User: The target is a DUF3368 domain-containing protein from bacteria.

Target sequence: MTRQWVVNASPLIVLTKINQVHLLSELCDEVVIPSGVVQEICIAPDNDPAKLWILNEGTIYIQDVKQIDPVIAAWGLGLGESHVLTWIYNNPGYEAILDDRAAKTAALALEIPVRGTLGVILLAKREGKVEAAKPIFEQLIQVGFRVSTQVLESALRLVDE

Starting binder sequence: SSAQDEGLSPGERERRELIRALAQNFFNLEHAWREALAEGDLEEAENLRQAMIRLVKRNREKFRAYLRLKKEGYKFDLKYDTKEAERRLERLAQ

Predicted starting complex, target first:
């Protein structure tokens, strides 16, 4: 089984803040980070964890995206999100790693599989890459990840926590 | 491209490709909206409903062109283009 992910800025930002960005390469065979996502992350100060990671360890995953697919452009999404969806639309078989609601809606309309940051952590628990999901979810909340208590409780039930 | 696209300028082909892609986005959204309703996920259903409205309003001319091309016999190979979904699109595109 081959797992291929195209990762947006939000999951990268929070995963680097909590020191869990290693999960990306541990869970899938190919990671793609489009140039638009890189541009958005690099607006941050030089000490930003996501910026440091993308400019060092993450460079091997960067792929240039020149054009935004017209279907994507009509949604008014950000550059990184548009690149994520455009890449996948032109390269079937990838899953979008997205947290933003509007981007998820566009992805569903494009029949592109979507997994959020919580889903990455749940997958890591199921595949034994982390001992428990609950402490990691608590870290996500501490660094500003927005999620309802109901969604968190539902997610934890999926892995018997 | 198909036989119905013969003689179209590159610009008209590009426009029709965009119209087709937008229509597919709408029908996929409408389908996901119905599934969210069936599952009782009212928050997701509301978000999908609003996404449909926003999509049509920002692209009203393209969706009106879709409806016109369809009336003229132009064939779109679309998923989930039920009569109910098309009536919803027509109402939103007014």
């Amino acid at each position: 089984m081959t797992r291929q992910w195209v990762v947006n800025a939000s999951p990268l930002i929070v995963l680097t803040k909590i020191n869990q960005v290693h999960l990306l390469s541990e869970l899938c065979d190919e990671v793609v980070i489009p140039s638009g996502v890189v541009q958005e992350i690099c607006i941050a100060p030089d000490n930003d964890p996501a910026k440091l990671w993308i400019l060092n360890e993450g460079t091997i995953y960067i792929q240039d995206v020149k054009q935004i697919d017209p279907v994507i452009a009509a949604w008014g999404l950000g550059l990184g999100e548009s690149h994520v969806l455009t890449w996948i639309y032109n390269n079937p078989g990838y899953e979008a790693i997205l947290d933003d609601r509007a981007a998820k809606t566009a992805a569903l309309a494009l029949e592109i599989p979507v997994r959020g940051t919580l889903g990455v952590i749940l997958l890591a628990k199921r595949e034994g890459k982390v001992e428990a999901a609950k402490p990691i979810f608590e870290q996500l909340i501490q660094v500003g990840f927005r999620v309802s208590t109901q969604v968190l409780e539902s997610a934890l039930r999926l892995v018997d926590e | 491209s198909s036989a119905q696209d013969e003689g179209l300028s590159p610009g008209e082909r590009e426009r029709r490709e965009l119209i087709r892609a937008l229509a597919q986005n709408f029908f996929n959204l409408e389908h996901a909206w119905r599934e969210a309703l069936a599952e009782g996920d009212l928050e997701e259903a509301e978000n999908l409903r609003q996404a449909m409205i926003r999509l049509v309003k920002r692209n009203r001319e393209k969706f009106r062109a879709y409806l016109r091309l369809k009336k003229e016999g132009y064939k779109f190979d679309l998923k989930y283009d039920t009569k109910e979904a098309e009536r919803r699109l027509e109402r939103l595109a007014q």

Reply: All the structures and effects discussed here are model predictions, untested by experiment.

User: The first round is A3F+N25M+R34K. Binder N25 rests against target A109, while A3 and R34 have no steady target contact. Is predicted binding diminished?

Reply: No, it is about the same. The variant cannot be placed on the target with confidence, so this says little about methionine at 25. The starting sequence remains the working design.

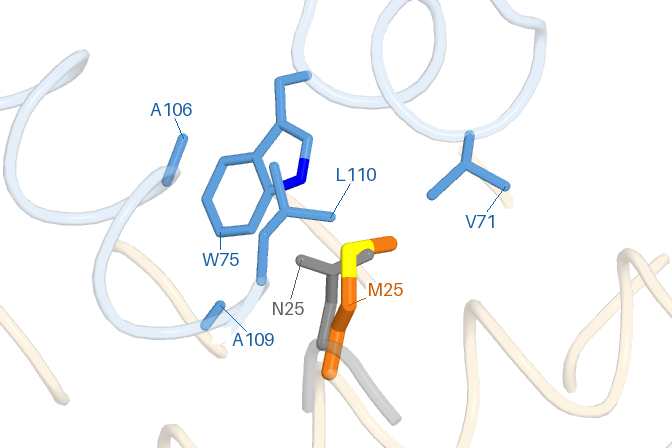
N25M near target V71, W75, A106, A109 and L110, with the old side chain gray, the new one orange and target residues blue. Throughout, dashed lines are the polar contacts of just the one model drawn; the text counts only contacts that most of the models share.

User: Binder A21, N25 and L55 touch target V71, A109 and W75, respectively. Would A21S+N25R+L55S hurt how the binder sticks?

Reply: Yes, it's predicted to hurt, and no reliable pose emerges. Polar or charged groups may suit these nonpolar partners poorly, though no single substitution can be blamed.

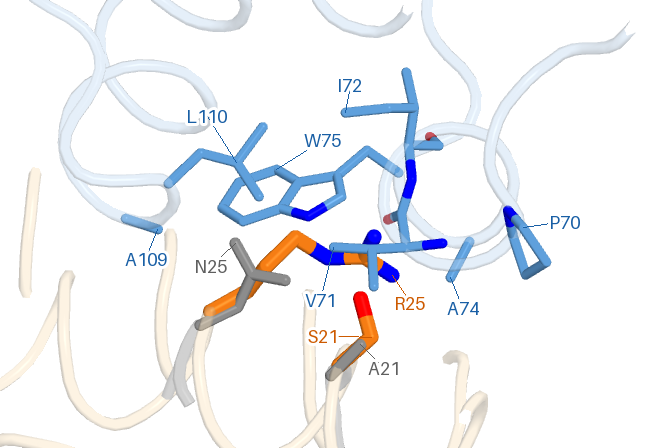
N25R and A21S laid onto the earlier pose, near target P70, V71, A74, W75 and A109.

User: Binder E84, in the third helix, has no lasting target contact. Does E84A weaken predicted binding?

Reply: No, binding looks unaffected, although the pose is uncertain. The position probably lies outside the interface. The substitution is not kept.

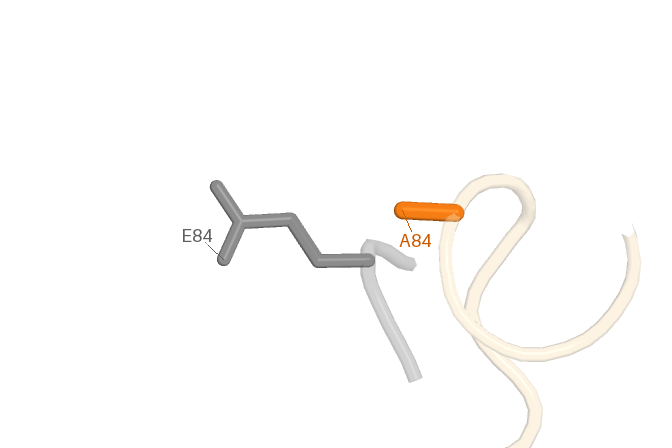
E84A, with no target residue close enough to draw.

User: Binder N47, in the second helix, hydrogen-bonds to target R101. True or false: N47F is predicted to favor binding.

Reply: True, and it joins the working design. F47 lies against target R101 and A102, where its ring plausibly covers arginine's hydrocarbon stem and alanine's methyl group.

Other contacts adjust too. Binder L22 meets target A74, and N59 hydrogen-bonds to that residue's backbone. Binder R58 trades its backbone hydrogen bond with target W75 for packing, and N28 stops leaning on target E111.

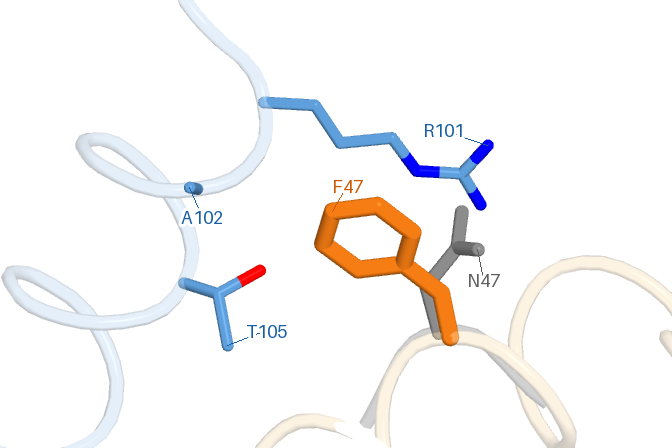
N47F beside target R101, A102 and T105.

User: Binder N25, in the first helix, now sits against target W75. Is the N25V variant predicted to be the better binder?

Reply: No, predicted far worse, with no dependable pose. Valine branches right next to the backbone, which may crowd this spot, and it cannot hydrogen-bond through its side chain.

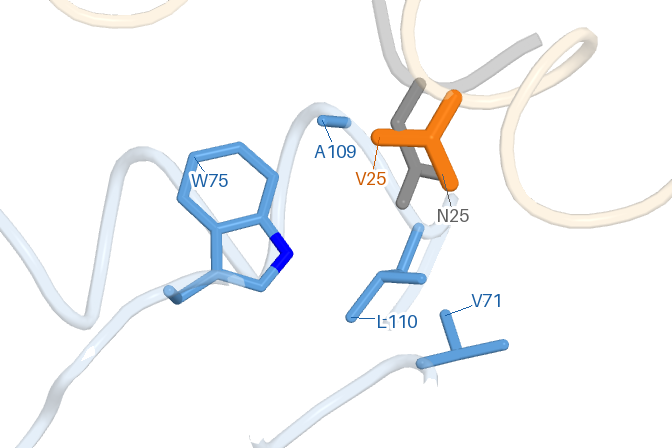
N25V among target V71, W75, A109 and L110.

User: Next is L22R+N28H+E43D. Binder L22 touches target A74, and E43 forms a salt bridge with target R101. Binder N28 nestles against target A109 and hydrogen-bonds to its backbone and to E111. Is predicted binding diminished?

Reply: Yes, greatly, and the model finds no convincing placement. Arginine brings charge to a nonpolar contact, histidine alters the hydrogen-bond geometry, and aspartate shortens the reach to R101. Any of these could be responsible.

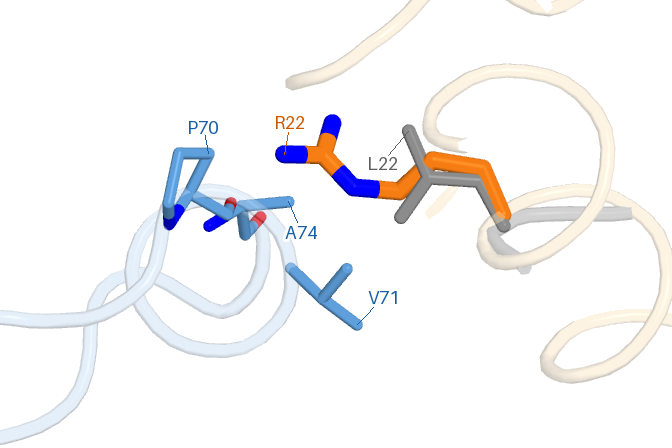
L22R laid onto the earlier pose, near target P70, V71 and A74.

User: Binder E44 also pairs with target R101, and N28 bonds to target A109 and E111. Would N28R+E44D hurt?

Reply: Yes, it's predicted to hurt badly, leaving the pose unresolved. Arginine might seem a match for E111, but may be too long to keep asparagine's backbone bond. The shorter acid at 44 could equally be at fault.

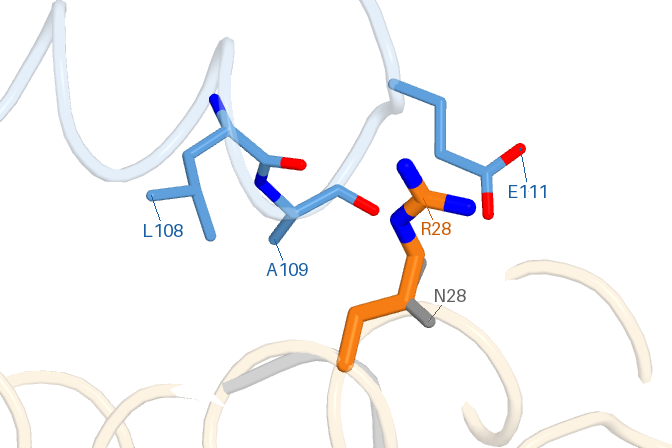
N28R laid onto the earlier pose, near target L108, A109 and E111.

User: Binder L29 contacts both W75 and A109 on the target. Does L29W weaken predicted binding?

Reply: Yes, it does, severely. No trustworthy pose remains, but a likely explanation is that the large indole ring cannot fit where leucine does.

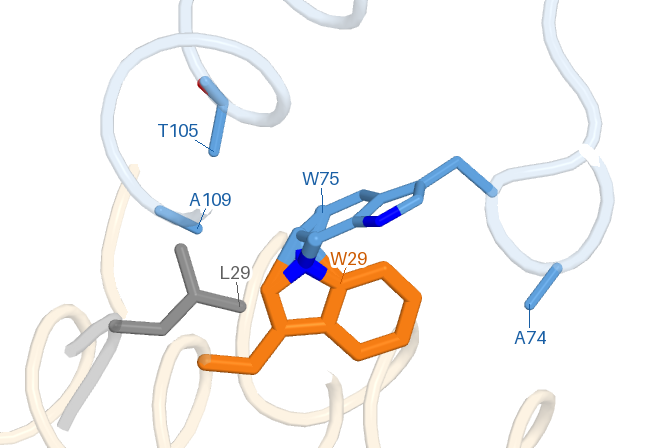
L29W near target A74, W75, T105 and A109.

User: Binder F47 covers target R101 and A102, L55 touches target W75, and E61 has no regular partner. True or false: F47E+L55F+E61A is predicted to favor binding.

Reply: False; it is expected to disfavor binding. E47 lies along R101 and forms a salt bridge with it, but binder E43 and E44 lose theirs, perhaps because the acids compete. F55 still meets W75, A61 stays uninvolved, and binder L18 loses target V71. The new salt bridge apparently does not offset the losses.

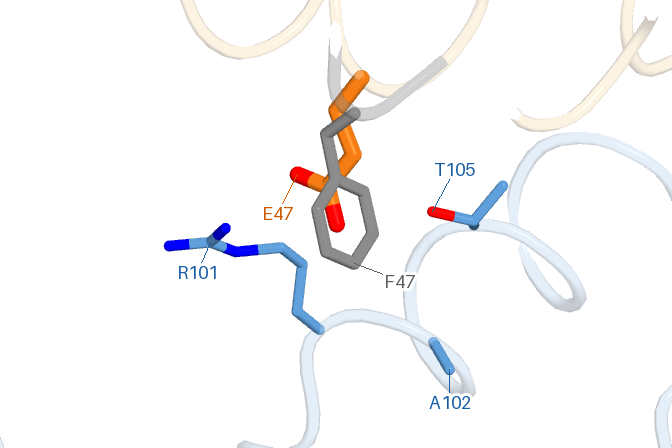
F47E beside target R101, A102 and T105.

User: Back to binder N25, against target W75. Is the N25L variant predicted to be the better binder?

Reply: No, predicted much worse, and without a credible pose. Since valine also fares poorly, a greasy side chain seems insufficient here despite the nonpolar surroundings. Shape or polarity may matter more.

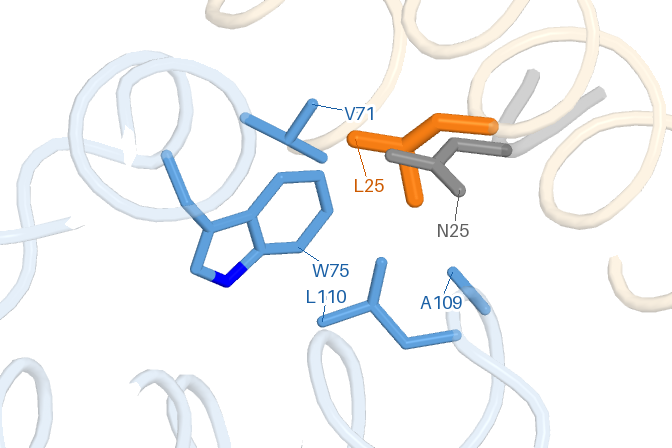
N25L among target V71, W75, A109 and L110.

User: Binder L22 rests on target A74, and N25 on target W75. Is predicted binding diminished in the L22I+N25S variant?

Reply: No; it is greatly enhanced, and both substitutions enter the working design. I22 keeps the A74 contact, while S25 sits against target A109. The small serine may let the first helix settle more snugly, but isoleucine could also contribute, and neither is tried alone.

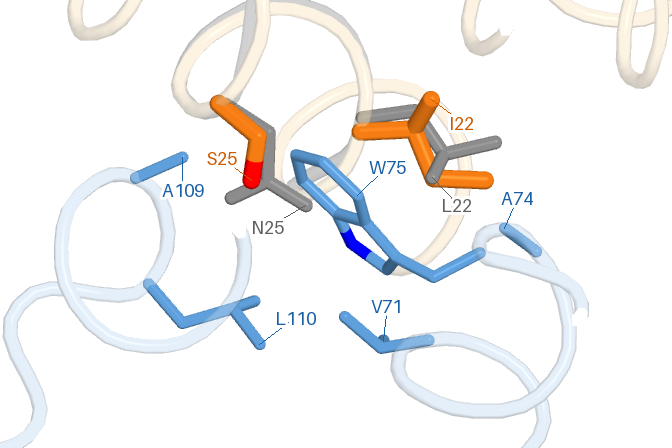
N25S and L22I near target V71, A74, W75, A109 and L110.

User: Binder F47 now spans target R101, A102 and T105. Would the reversal, F47N, hurt?

Reply: No, the prediction shows no real effect. N47 lies against R101 and hydrogen-bonds to T105, which may compensate for the lost ring. Phenylalanine's earlier advantage thus seems to depend on the rest of the binder. The working design keeps F47.

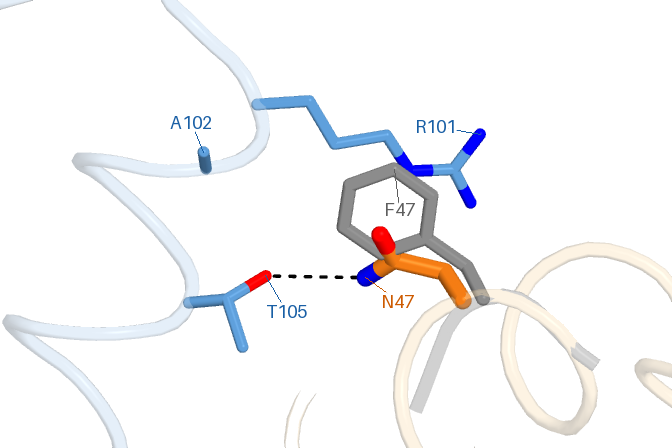
F47N beside target R101, A102 and T105.

User: Binder N28 touches target A109 and bonds to its backbone, and F47 covers target R101, A102 and T105. Does N28L+F47E weaken predicted binding?

Reply: Yes, sharply. The binder shifts, neither new residue holds a steady contact, and binder E44 loses its salt bridge to R101. Leucine cannot supply asparagine's side-chain hydrogen bond, and another acid near E43 and E44 may add to the trouble.

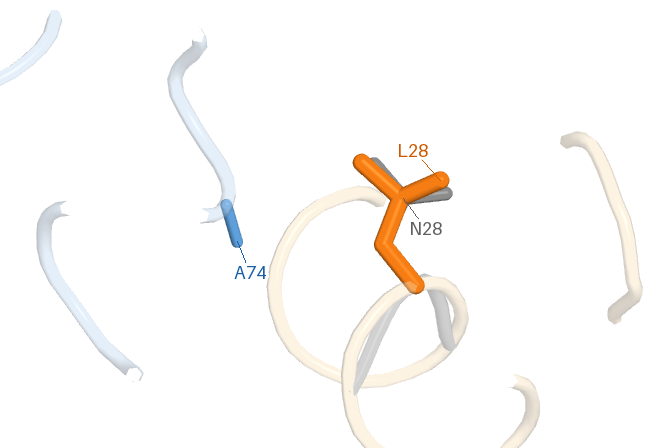
N28L with the old binder laid onto the new pose, showing target A74.

User: Binder S25 meets target A109, L48 grazes target T105, and R58 lies on target W75. True or false: S25T+L48F+R58L is predicted to favor binding.

Reply: False; it is expected to disfavor binding strongly. T25 touches target W75, A109 and L110, F48 reaches T105 and L108, and L58 only brushes A74, W75 and G76. Binder R54 gains hydrogen bonds to the backbone of target W75 and G76.

These added contacts do not explain the decline. Crowding at 25 or 48, or the loss of arginine's packing, is possible.

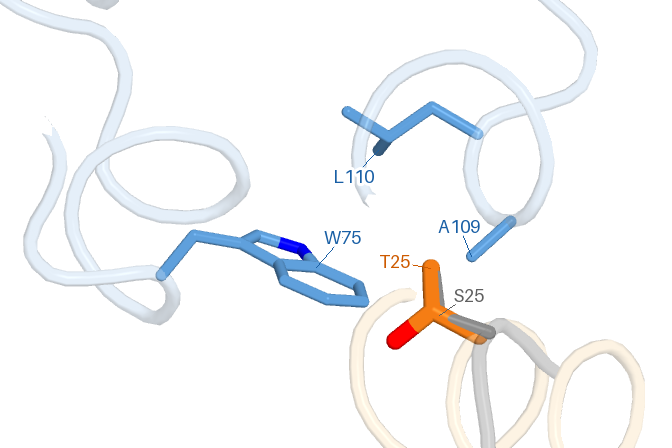
S25T near target W75, A109 and L110.

User: Binder E43 pairs with target R101, A51 skims target T105, and N59 touches target A74 and bonds to its backbone. Is the E43Q+A51S+N59F variant predicted to be the better binder?

Reply: No, predicted far worse, with no well-defined pose. Glutamine removes the salt bridge's negative charge, and phenylalanine replaces a hydrogen-bond donor with bulk. Both are plausible costs, though neither can be separated from A51S.

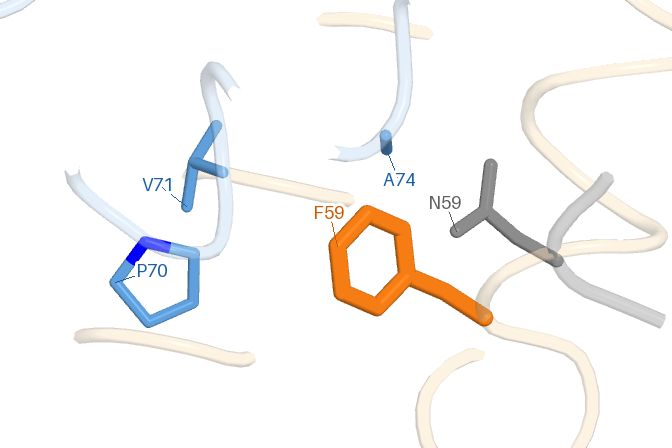
N59F near target P70, V71 and A74.

User: Now N28G+F47M+L55F. Binder N28 bonds to target A109, F47 spans target R101, A102 and T105, and L55 meets target W75. Is predicted binding diminished?

Reply: Yes, heavily. The pose moves, leaving G28 without a steady contact, M47 touching only R101, and F55 against target A74 and W75. Binder S25 loses A109, and E43 loses its salt bridge. Glycine may both remove an anchor and loosen the helix, while the larger F55 could displace the binder.

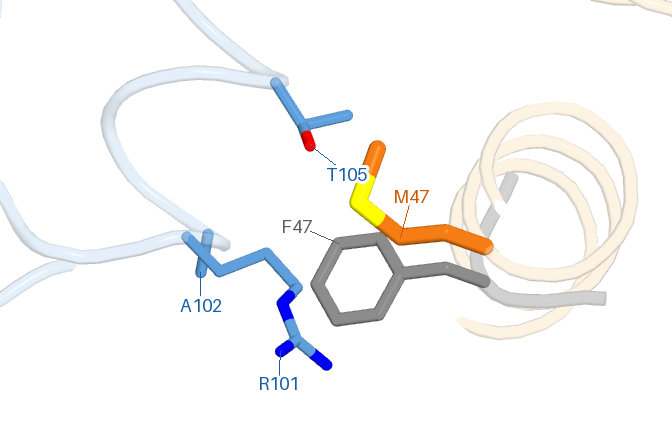
F47M beside target R101, A102 and T105.

User: Binder L29 sits against target W75 and A109, and A32 lightly touches target L108. Would L29D+A32L hurt?

Reply: Yes, it's predicted to hurt a great deal, and the placement becomes unreliable. Burying aspartate's charge against nonpolar residues is probably costly, and leucine at 32 may add crowding.

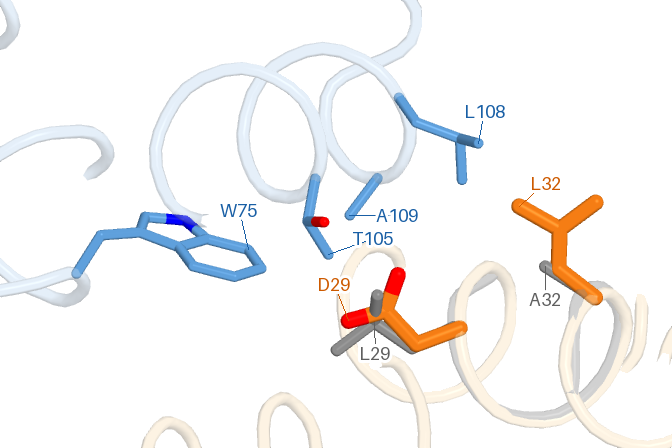
L29D and A32L laid onto the earlier pose, near target W75, T105, L108 and A109.

User: Binder E17 and A23, in the first helix, and Y80, in a loop, all lack steady target contacts. Does E17R+A23V+Y80G weaken predicted binding?

Reply: No, it strengthens it, and all three are kept. R17 just reaches target D69, V71 and Y89, while V23 and G80 make no steady contact. Replacing a negative charge with a positive one near D69 may help, but such faint contacts do not settle the cause.

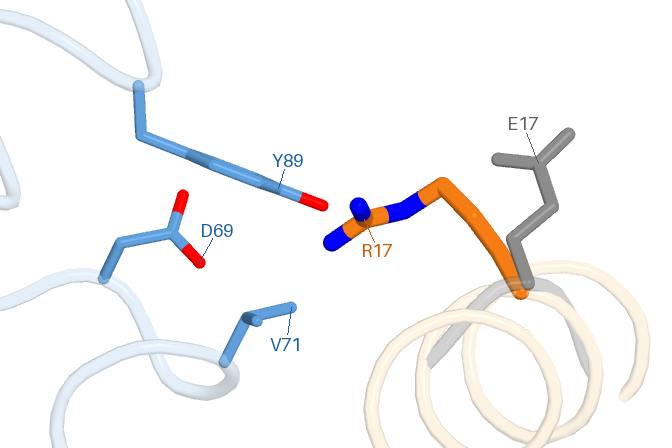
E17R near target D69, V71 and Y89.

User: Which design comes out best overall?

Reply: The one carrying E17R+L22I+A23V+N25S+N47F+Y80G. It is predicted to bind far better than the start, with a confidently modelled interface.

Final binder sequence: SSAQDEGLSPGERERRRLIRAIVQSFFNLEHAWREALAEGDLEEAEFLRQAMIRLVKRNREKFRAYLRLKKEGYKFDLKGDTKEAERRLERLAQ

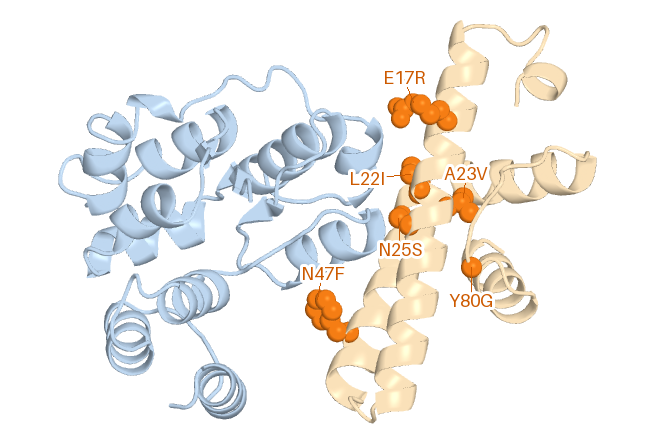
The final complex, with the target pale blue, the binder pale orange and the side chains that differ from the start as orange spheres.

User: What does this target want from a binder?

Reply: The predictions favor modestly sized nonpolar side chains against the target surface formed by P70, V71, A74, W75 and A109. Binder L18, A21, I22, L29 and L55 supply them. At binder position 25 they favor small serine, which arrives together with I22.

Around that surface, they favor hydrogen-bond donors that reach the target's backbone: binder N28 to target A109, and binder R58 and N59 to target A74. R58 also lies across target W75 and G76.

Complementary charges complete the modelled interface. Binder E43 and E44 pair with target R101, while binder K79 pairs with target E111, which also hydrogen-bonds to N28. Binder position 47 suits phenylalanine, though asparagine does comparably once I22 and S25 are present. Arginine near target D69 is a tentative extra.

The clearest things to avoid are valine or leucine at binder position 25 and tryptophan at 29, each predicted to be very harmful alone. With less certainty, since these changes come in combinations, the predictions also discourage replacing N28, R58 or N59, shortening or neutralizing the glutamates at 43 and 44, adding an acid at 47, and putting charge into the nonpolar contacts.